The binder covered a target surface made of several strands, the loops around them and a nearby helix, where hydrophobic side chains and exposed backbone lay among lysines and arginines. The target was an 8-oxo-dGTP diphosphatase from the Microgenomates group, or possibly one domain of it, and the binder was a 67-residue minibinder with three helices.

Target sequence: MTSKMRKVPKIVTLFILNSENKLLIVKRSKNKWILADKWGYPGGVMEKGETTETAVHREVVPKVGFDVTIANIGKKQRMILSNKEVDVIPVLCRSDSSEVKLNYKNSKYKWIDPKELLTYNLGVKKDFVIKMTKSVGLIIQ

Starting binder sequence: MVREMAELIAFEPLLNTLLDRLEERAAEEISRRVPPGEVDRRMRALNREVEAEAARLRAESGLPPLQ

A model of the two together, with the target as the first chain:
Amino acid sequence: MTSKMRKVPKIVTLFILNSENKLLIVKRSKNKWILADKWGYPGGVMEKGETTETAVHREVVPKVGFDVTIANIGKKQRMILSNKEVDVIPVLCRSDSSEVKLNYKNSKYKWIDPKELLTYNLGVKKDFVIKMTKSVGLIIQ
Amino acid sequence: MVREMAELIAFEPLLNTLLDRLEERAAEEISRRVPPGEVDRRMRALNREVEAEAARLRAESGLPPLQ
């Protein structure tokens, strides 16, 4: 039996604030098949045996071109999609730089006011997003 | 596969990493069933199904369409 049959995958979802307390969102590349050219959060899949801290530093530099200081690691949030479970670990991060160099997975970026975050889904309020941001102490309402 | 993606897109569309994961899994499954030259076409067809189902889920929940 392989690890995929016995383990719930873990991902880190990064809430990165710059020195002006603006939140980084990134736009999926037009070359993606699913939901191309749409805004989202930077993040990554944790590797076997990897700590959350290690995963954050490993994922952030290639994706946005700078490293971050971890301000808070939130509580693991279990997401259930049909018959699959995923553990999402929200992480609040701070950056000394507002200058972003995206890799191929994302085509654009934007620094937004965190209080505008939920307006990016036509005003849809997601209880999961609220749980994540509350868990790391990020005020979005 | 379609339902998982549609649920995510309908209600949690900002989780790019999870979308990437599901996309990769779908591409792997499709690549085992079709020649390499067909993967792109089949993945784009899958996306149309996913977007249609996500729109249906949002409508059933009284939510506006995604922009």

All structures and changes in binding described here were computed, not measured. Each trial was compared with its parent, the best design up to that point.

## Trial 1: position 16

N to S at position 16 seemed, in the prediction, to hurt binding badly. The binder's N16, at the start of the second helix, had rested against target R28 and G40. The serine variant could not be placed on the target with confidence, so there were no reliable new contacts to explain the drop. The starting design remained the parent.

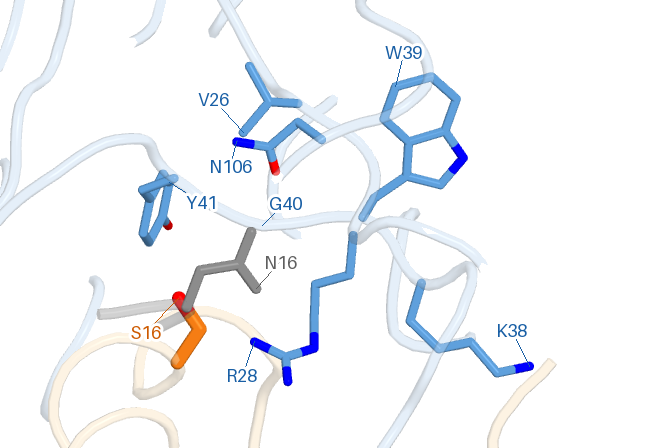
N to S at position 16, laid onto the earlier design's pose near target R28 and G40, with the old side chain gray, the new one orange and target residues blue. Only one of the repeated predictions is pictured each time, with dashes for its possible hydrogen bonds; some don't hold up in repeat predictions, and the text doesn't count them.

## Trial 2: position 21

Next came R to L at position 21, which was predicted to help binding. In the second helix, the arginine had lain against target V45, whereas the leucine met target P9. Elsewhere, binder R58 gained a hydrogen bond to the backbone of target L122, and binder R25 no longer sat near the like charge of target K84. An uncharged side chain probably suited this nonpolar spot on a lysine-rich target. The leucine was carried forward.

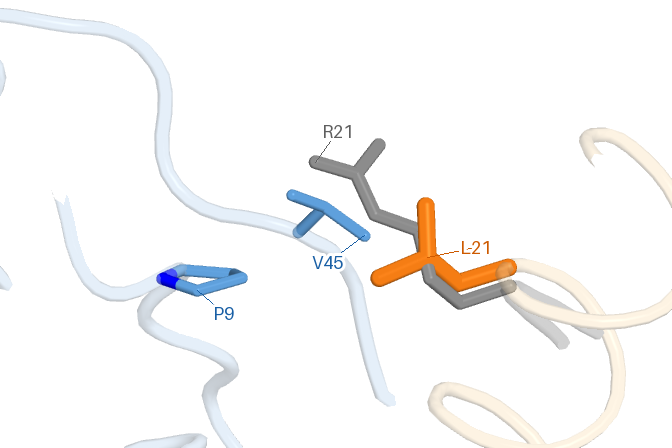
R to L at position 21, with target P9 and V45.

## Trial 3: position 22

L to Y at position 22 gave a likely better binder than the parent, by the calculations. The leucine, also in the second helix, had only grazed target L81, while the tyrosine packed against it, presumably because the larger ring could span the gap. Binder L18 also gained contact with target I11, though binder E7 lost a hydrogen bond to target S82. The tyrosine was kept.

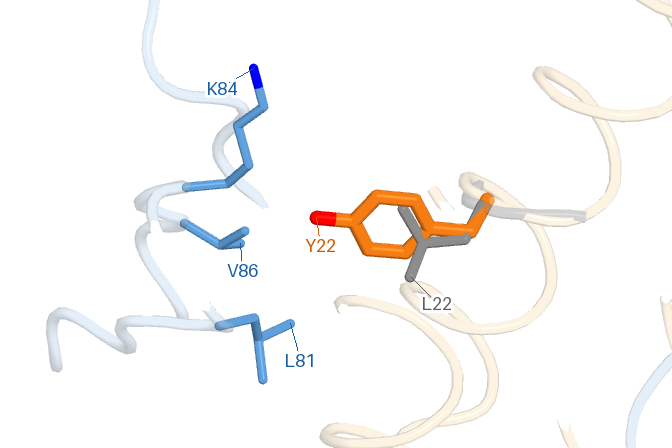
L to Y at position 22, with target L81, K84 and V86.

## Trial 4: position 15

In the model, L to Q at position 15 appeared to boost binding. The leucine, in the loop between the first two helices, had touched target Y41 and M79. Glutamine kept the Y41 contact, gave up M79 and formed a hydrogen bond to target T13. The site looked hydrophobic, but it held a hydroxyl group that an amide could pair with and leucine could not, which may explain the gain. This variant became the parent.

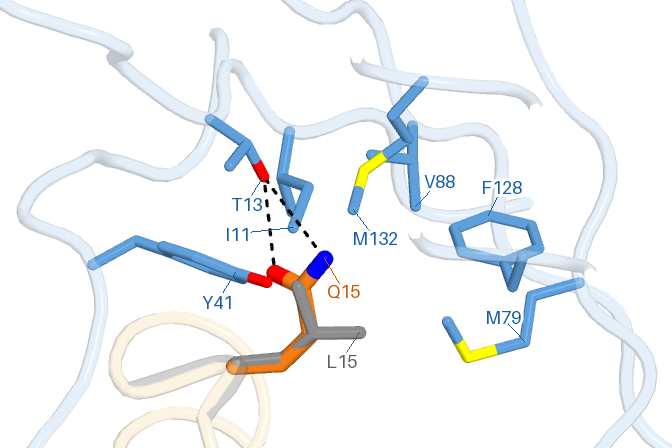
L to Q at position 15, with target T13, Y41 and M79 among the surrounding residues.

## Trial 5: position 24

Following E to D at position 24, the target was expected to be bound about as well as by the parent. The glutamate, in the second helix, had formed a salt bridge with target K105, and the shorter aspartate found no lasting partner. That bridge therefore seemed to contribute little, as is common for ion pairs exposed to water. The parent kept its glutamate.

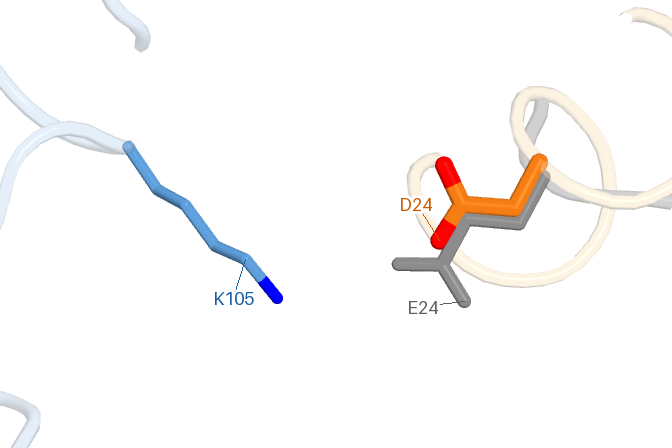
E to D at position 24, with target K105.

## Trial 6: position 16

When N to S at position 16 was modeled on the current parent, the complex was essentially unaffected. Asparagine had contacted target R28 and G40. Serine lost G40 but stayed against R28, hydrogen bonding to it through both side chain and backbone. The contrast with trial 1 suggested that the substitutions adopted since then had made the pose more tolerant, though it did not show which mattered. Asparagine was retained.

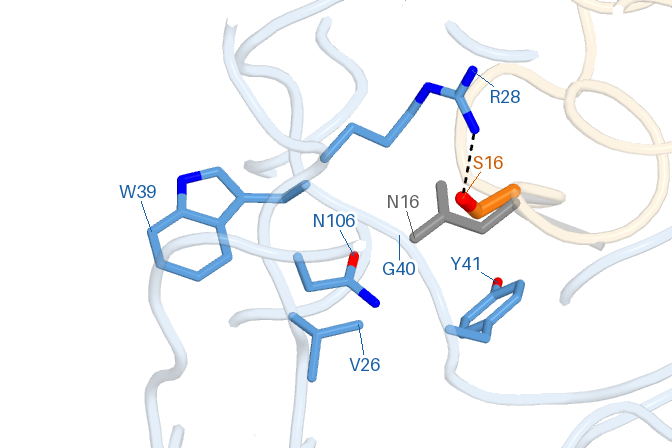
N to S at position 16, with target R28, G40 and their neighbors.

## Trial 7: positions 11 and 14

F to E at position 11, together with L to F at position 14, seemed to help predicted binding. At the end of the first helix, binder F11 had leaned on target K125. Glutamate kept that contact and added backbone-to-backbone hydrogen bonds with target V124 and K125. Binder A10 also bonded to the V124 backbone, and binder E4 formed a salt bridge with target K84.

In the loop, binder L14 had touched target G40, Y41 and N121, with a backbone hydrogen bond to Y41. Phenylalanine preserved all of this and also reached target I25, W39, L117 and Y120, apparently filling a hydrophobic pocket more completely. Neither substitution was tried alone, so the credit could not be divided. Both were carried forward.

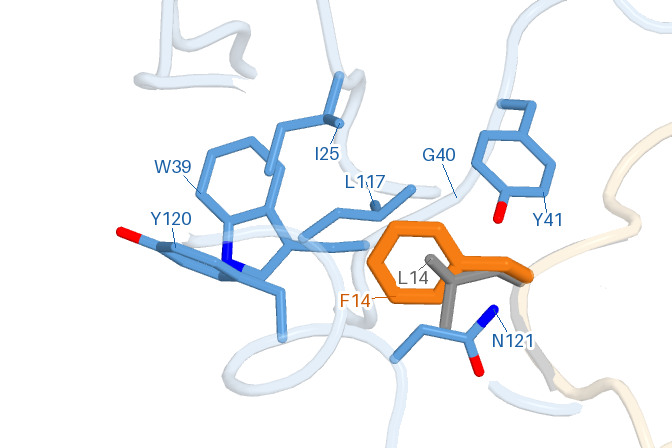
L to F at position 14, with target I25, W39, G40, Y41, L117, Y120 and N121.

## Trial 8: position 21

The next substitution, L to Y at position 21, made no real difference to predicted binding. Tyrosine lay against target P9 just as leucine had. With arginine having fared worse, this position seemed to favor an uncharged side chain with nonpolar surface, without rewarding extra bulk. Leucine stayed.

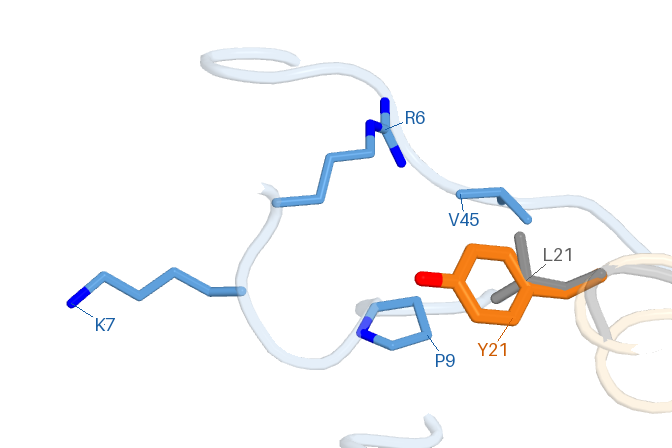
L to Y at position 21, with target R6, K7, P9 and V45.

## Trial 9: position 22

Y to L at position 22, a return to the original residue, gave what was computed to be a far poorer binder than the parent. Both side chains touched target L81, so the local contact alone did not explain the loss. Farther away, binder E4 lost its salt bridge to target K84, and binder A10 and E11 lost their backbone bonds to target V124. The ring may have helped seat the first helix, and the result agreed with trial 3 in favoring tyrosine, which was retained.

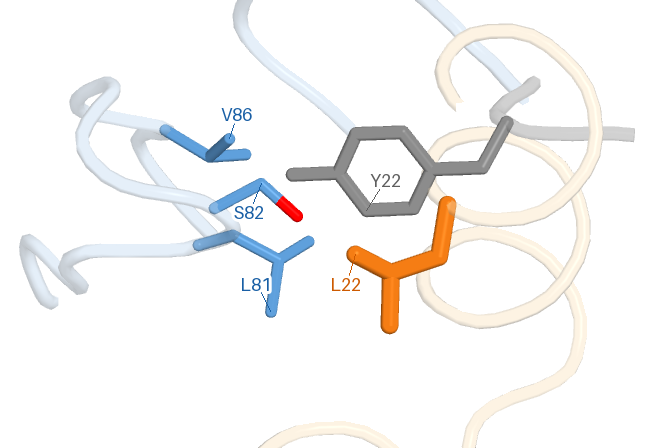
Y to L at position 22, with target L81, S82 and V86.

## Trial 10: positions 5 and 47

According to the model, M to F at position 5 with N to D at position 47 appeared to compromise binding severely. In the first helix, phenylalanine touched target I34 as methionine had. In the third, aspartate kept the asparagine's contacts with target W33 and I34 and added a hydrogen bond to the backbone of target L35. However, binder E11 lost its backbone bonds to target V124 and K125. A bulky ring could have displaced the first helix, or a charge could have been costly beside hydrophobic residues, but the trial could not separate these possibilities. Neither substitution was kept.

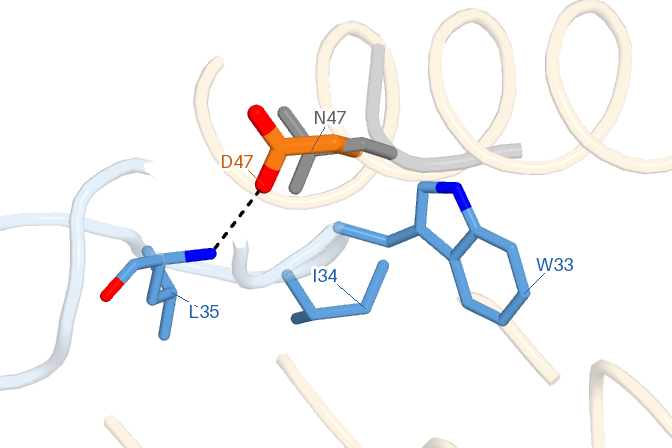
N to D at position 47, with target W33, I34 and L35.

## Trial 11: position 43

After M to R at position 43, the target was predicted to be bound less well than by the parent. Both residues reached from the third helix to target W33. With arginine, though, binder V39 lost contact with that tryptophan and binder D40 lost its hydrogen bond to it. Arginine can stack on aromatic rings, but here it seemed to disturb a cradle that the neutral methionine fitted. The parent was unchanged.

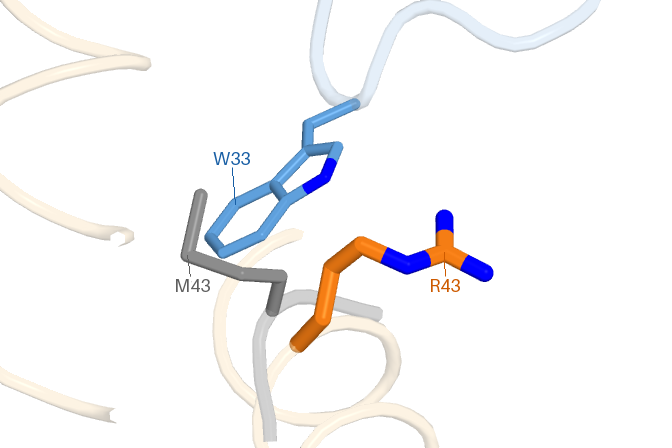
M to R at position 43, with target W33.

## Trial 12: position 40

When D to E at position 40 was modeled, the complex was destabilized. The aspartate, in the third helix, had hydrogen bonded to target W33, whereas glutamate merely rested against it. Binder A27, V39 and N47 also lost touch with the ring. The charge was the same, so the extra methylene probably spoiled the geometry that held the tryptophan in place. Aspartate was kept.

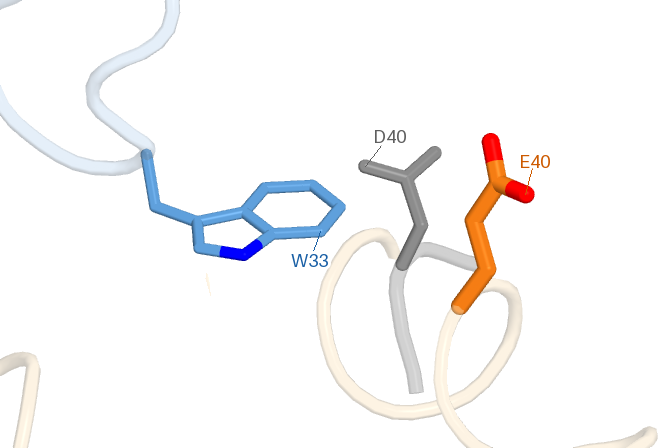
D to E at position 40, with target W33.

## Trial 13: positions 5 and 58

M to E at position 5, combined with R to P at position 58, seemed to hurt binding greatly in the prediction. Binder M5 had touched target I34, and binder R58 had hydrogen bonded to the backbone of target L122. Neither replacement held a consistent contact. The pose shifted, and binder E4 and E7 lost bonds to target K84 and S82. Glutamate is a poor partner for isoleucine, and proline tends to break helices such as the binder's third, so either could have been responsible. Both were discarded.

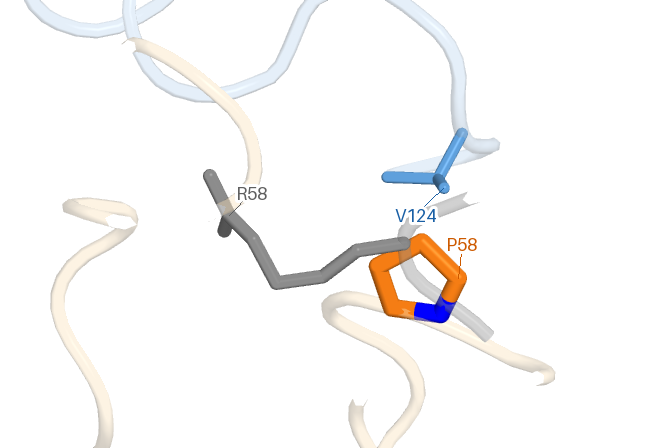
R to P at position 58, with the old binder laid onto the new pose and target V124 drawn.

## Trial 14: positions 7 and 13

Next was E to Q at position 7 with P to Y at position 13, a pair predicted to weaken binding sharply. Binder E7, in the first helix, had hydrogen bonded to both the side chain and backbone of target S82. Glutamine bonded to the backbones of target I80 and S82 instead, still touching target L81. In the binder's loop, proline had sat against target G123, while tyrosine reached target M79, K125 and F128.

Despite these new contacts, binder A10 and E11 lost their backbone bonds to the target's V124 and K125 segment. Removing the rigid proline may have reshaped the loop, though its effect was not isolated. Neither substitution was adopted.

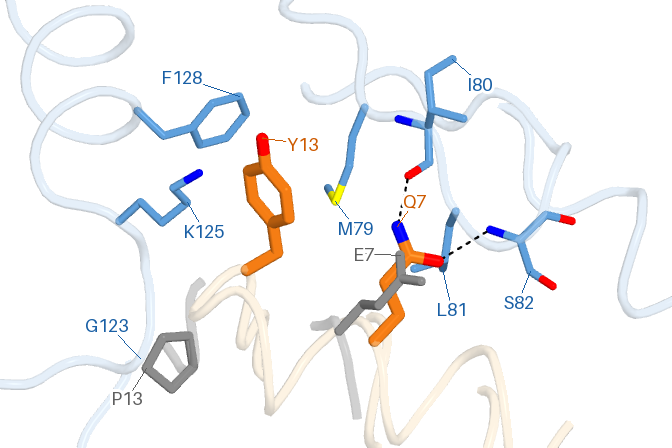
E to Q at position 7 and P to Y at position 13, with target M79, I80, L81, S82, G123, K125 and F128.

## Trial 15: position 61

S to N at position 61 gave a binder computed to be on par with the parent. Near the end of the third helix, both small polar residues touched target V124, suggesting some tolerance at this edge of the interface. Binder E7 lost its hydrogen bond to the side chain of target S82 at no evident cost. Serine stayed.

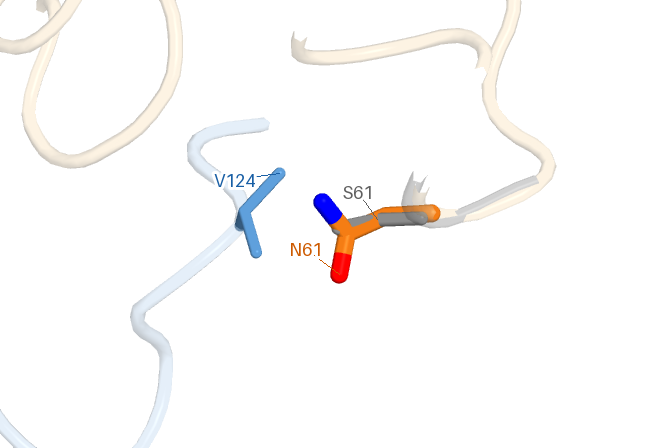
S to N at position 61, with target V124.

## Trial 16: position 16

In the calculations, N to E at position 16 appeared to compromise binding heavily. Glutamate left the asparagine's partners, target R28 and G40, and formed a salt bridge with target K63, a hydrogen bond to target N106 and a backbone bond with target Y41. Meanwhile, binder E4 and E7 lost bonds to target K84 and S82. The longer, charged side chain may have won its new partners at the expense of the binder's overall seating. Asparagine was retained.

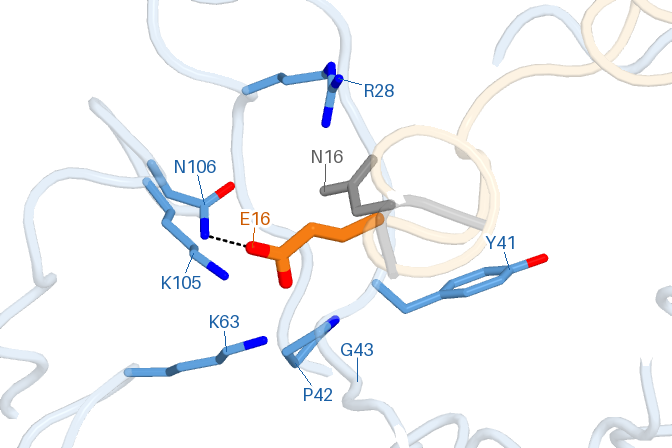
N to E at position 16, with target R28, Y41, K63 and N106 among the residues drawn.

## The final design

The best design came from trial 7. It carried E at position 11, F at 14, Q at 15, L at 21 and Y at 22, and was predicted to bind far better than the starting design, with a confidently modeled interface.

Final binder sequence: MVREMAELIAEEPFQNTLLDLYEERAAEEISRRVPPGEVDRRMRALNREVEAEAARLRAESGLPPLQ

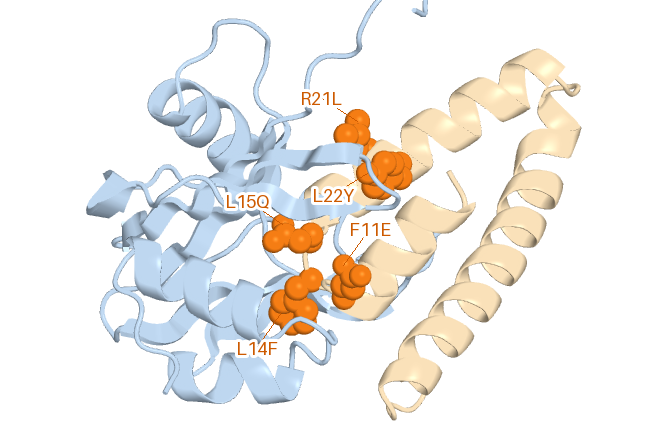
The whole final complex, with the target pale blue, the binder pale orange and the side chains that differ from the start as orange spheres.

## What the predictions favored

In the binder's first loop and second helix, the predictions favored glutamine at 15 to pair with target T13, an uncharged leucine or tyrosine at 21 against target P9, and tyrosine at 22 against target L81. Phenylalanine at 14, in the pocket lined by target W39 and Y120, was favored jointly with glutamate at 11. Asparagine at 16 was the safest choice, since serine was tolerated only in a later parent. Binder T17, bonded to the backbone of target G43 and G44, and binder D20, paired with target R28 and K32, were present from start to finish but went untested.

Around target W33, the models preferred the short aspartate at binder position 40 and the neutral methionine at 43. Binder positions 24 and 61 accepted conservative substitutions.

The predictions argued against arginine at 21 or 43, leucine at 22, glutamate at 16 or 40, and the paired substitutions tried at 5 and 47, 5 and 58, and 7 and 13. Several of the largest predicted losses came with broken bonds between the binder's first helix and target S82, K84, V124 or K125, so new local contacts were best judged by whether that helix stayed seated.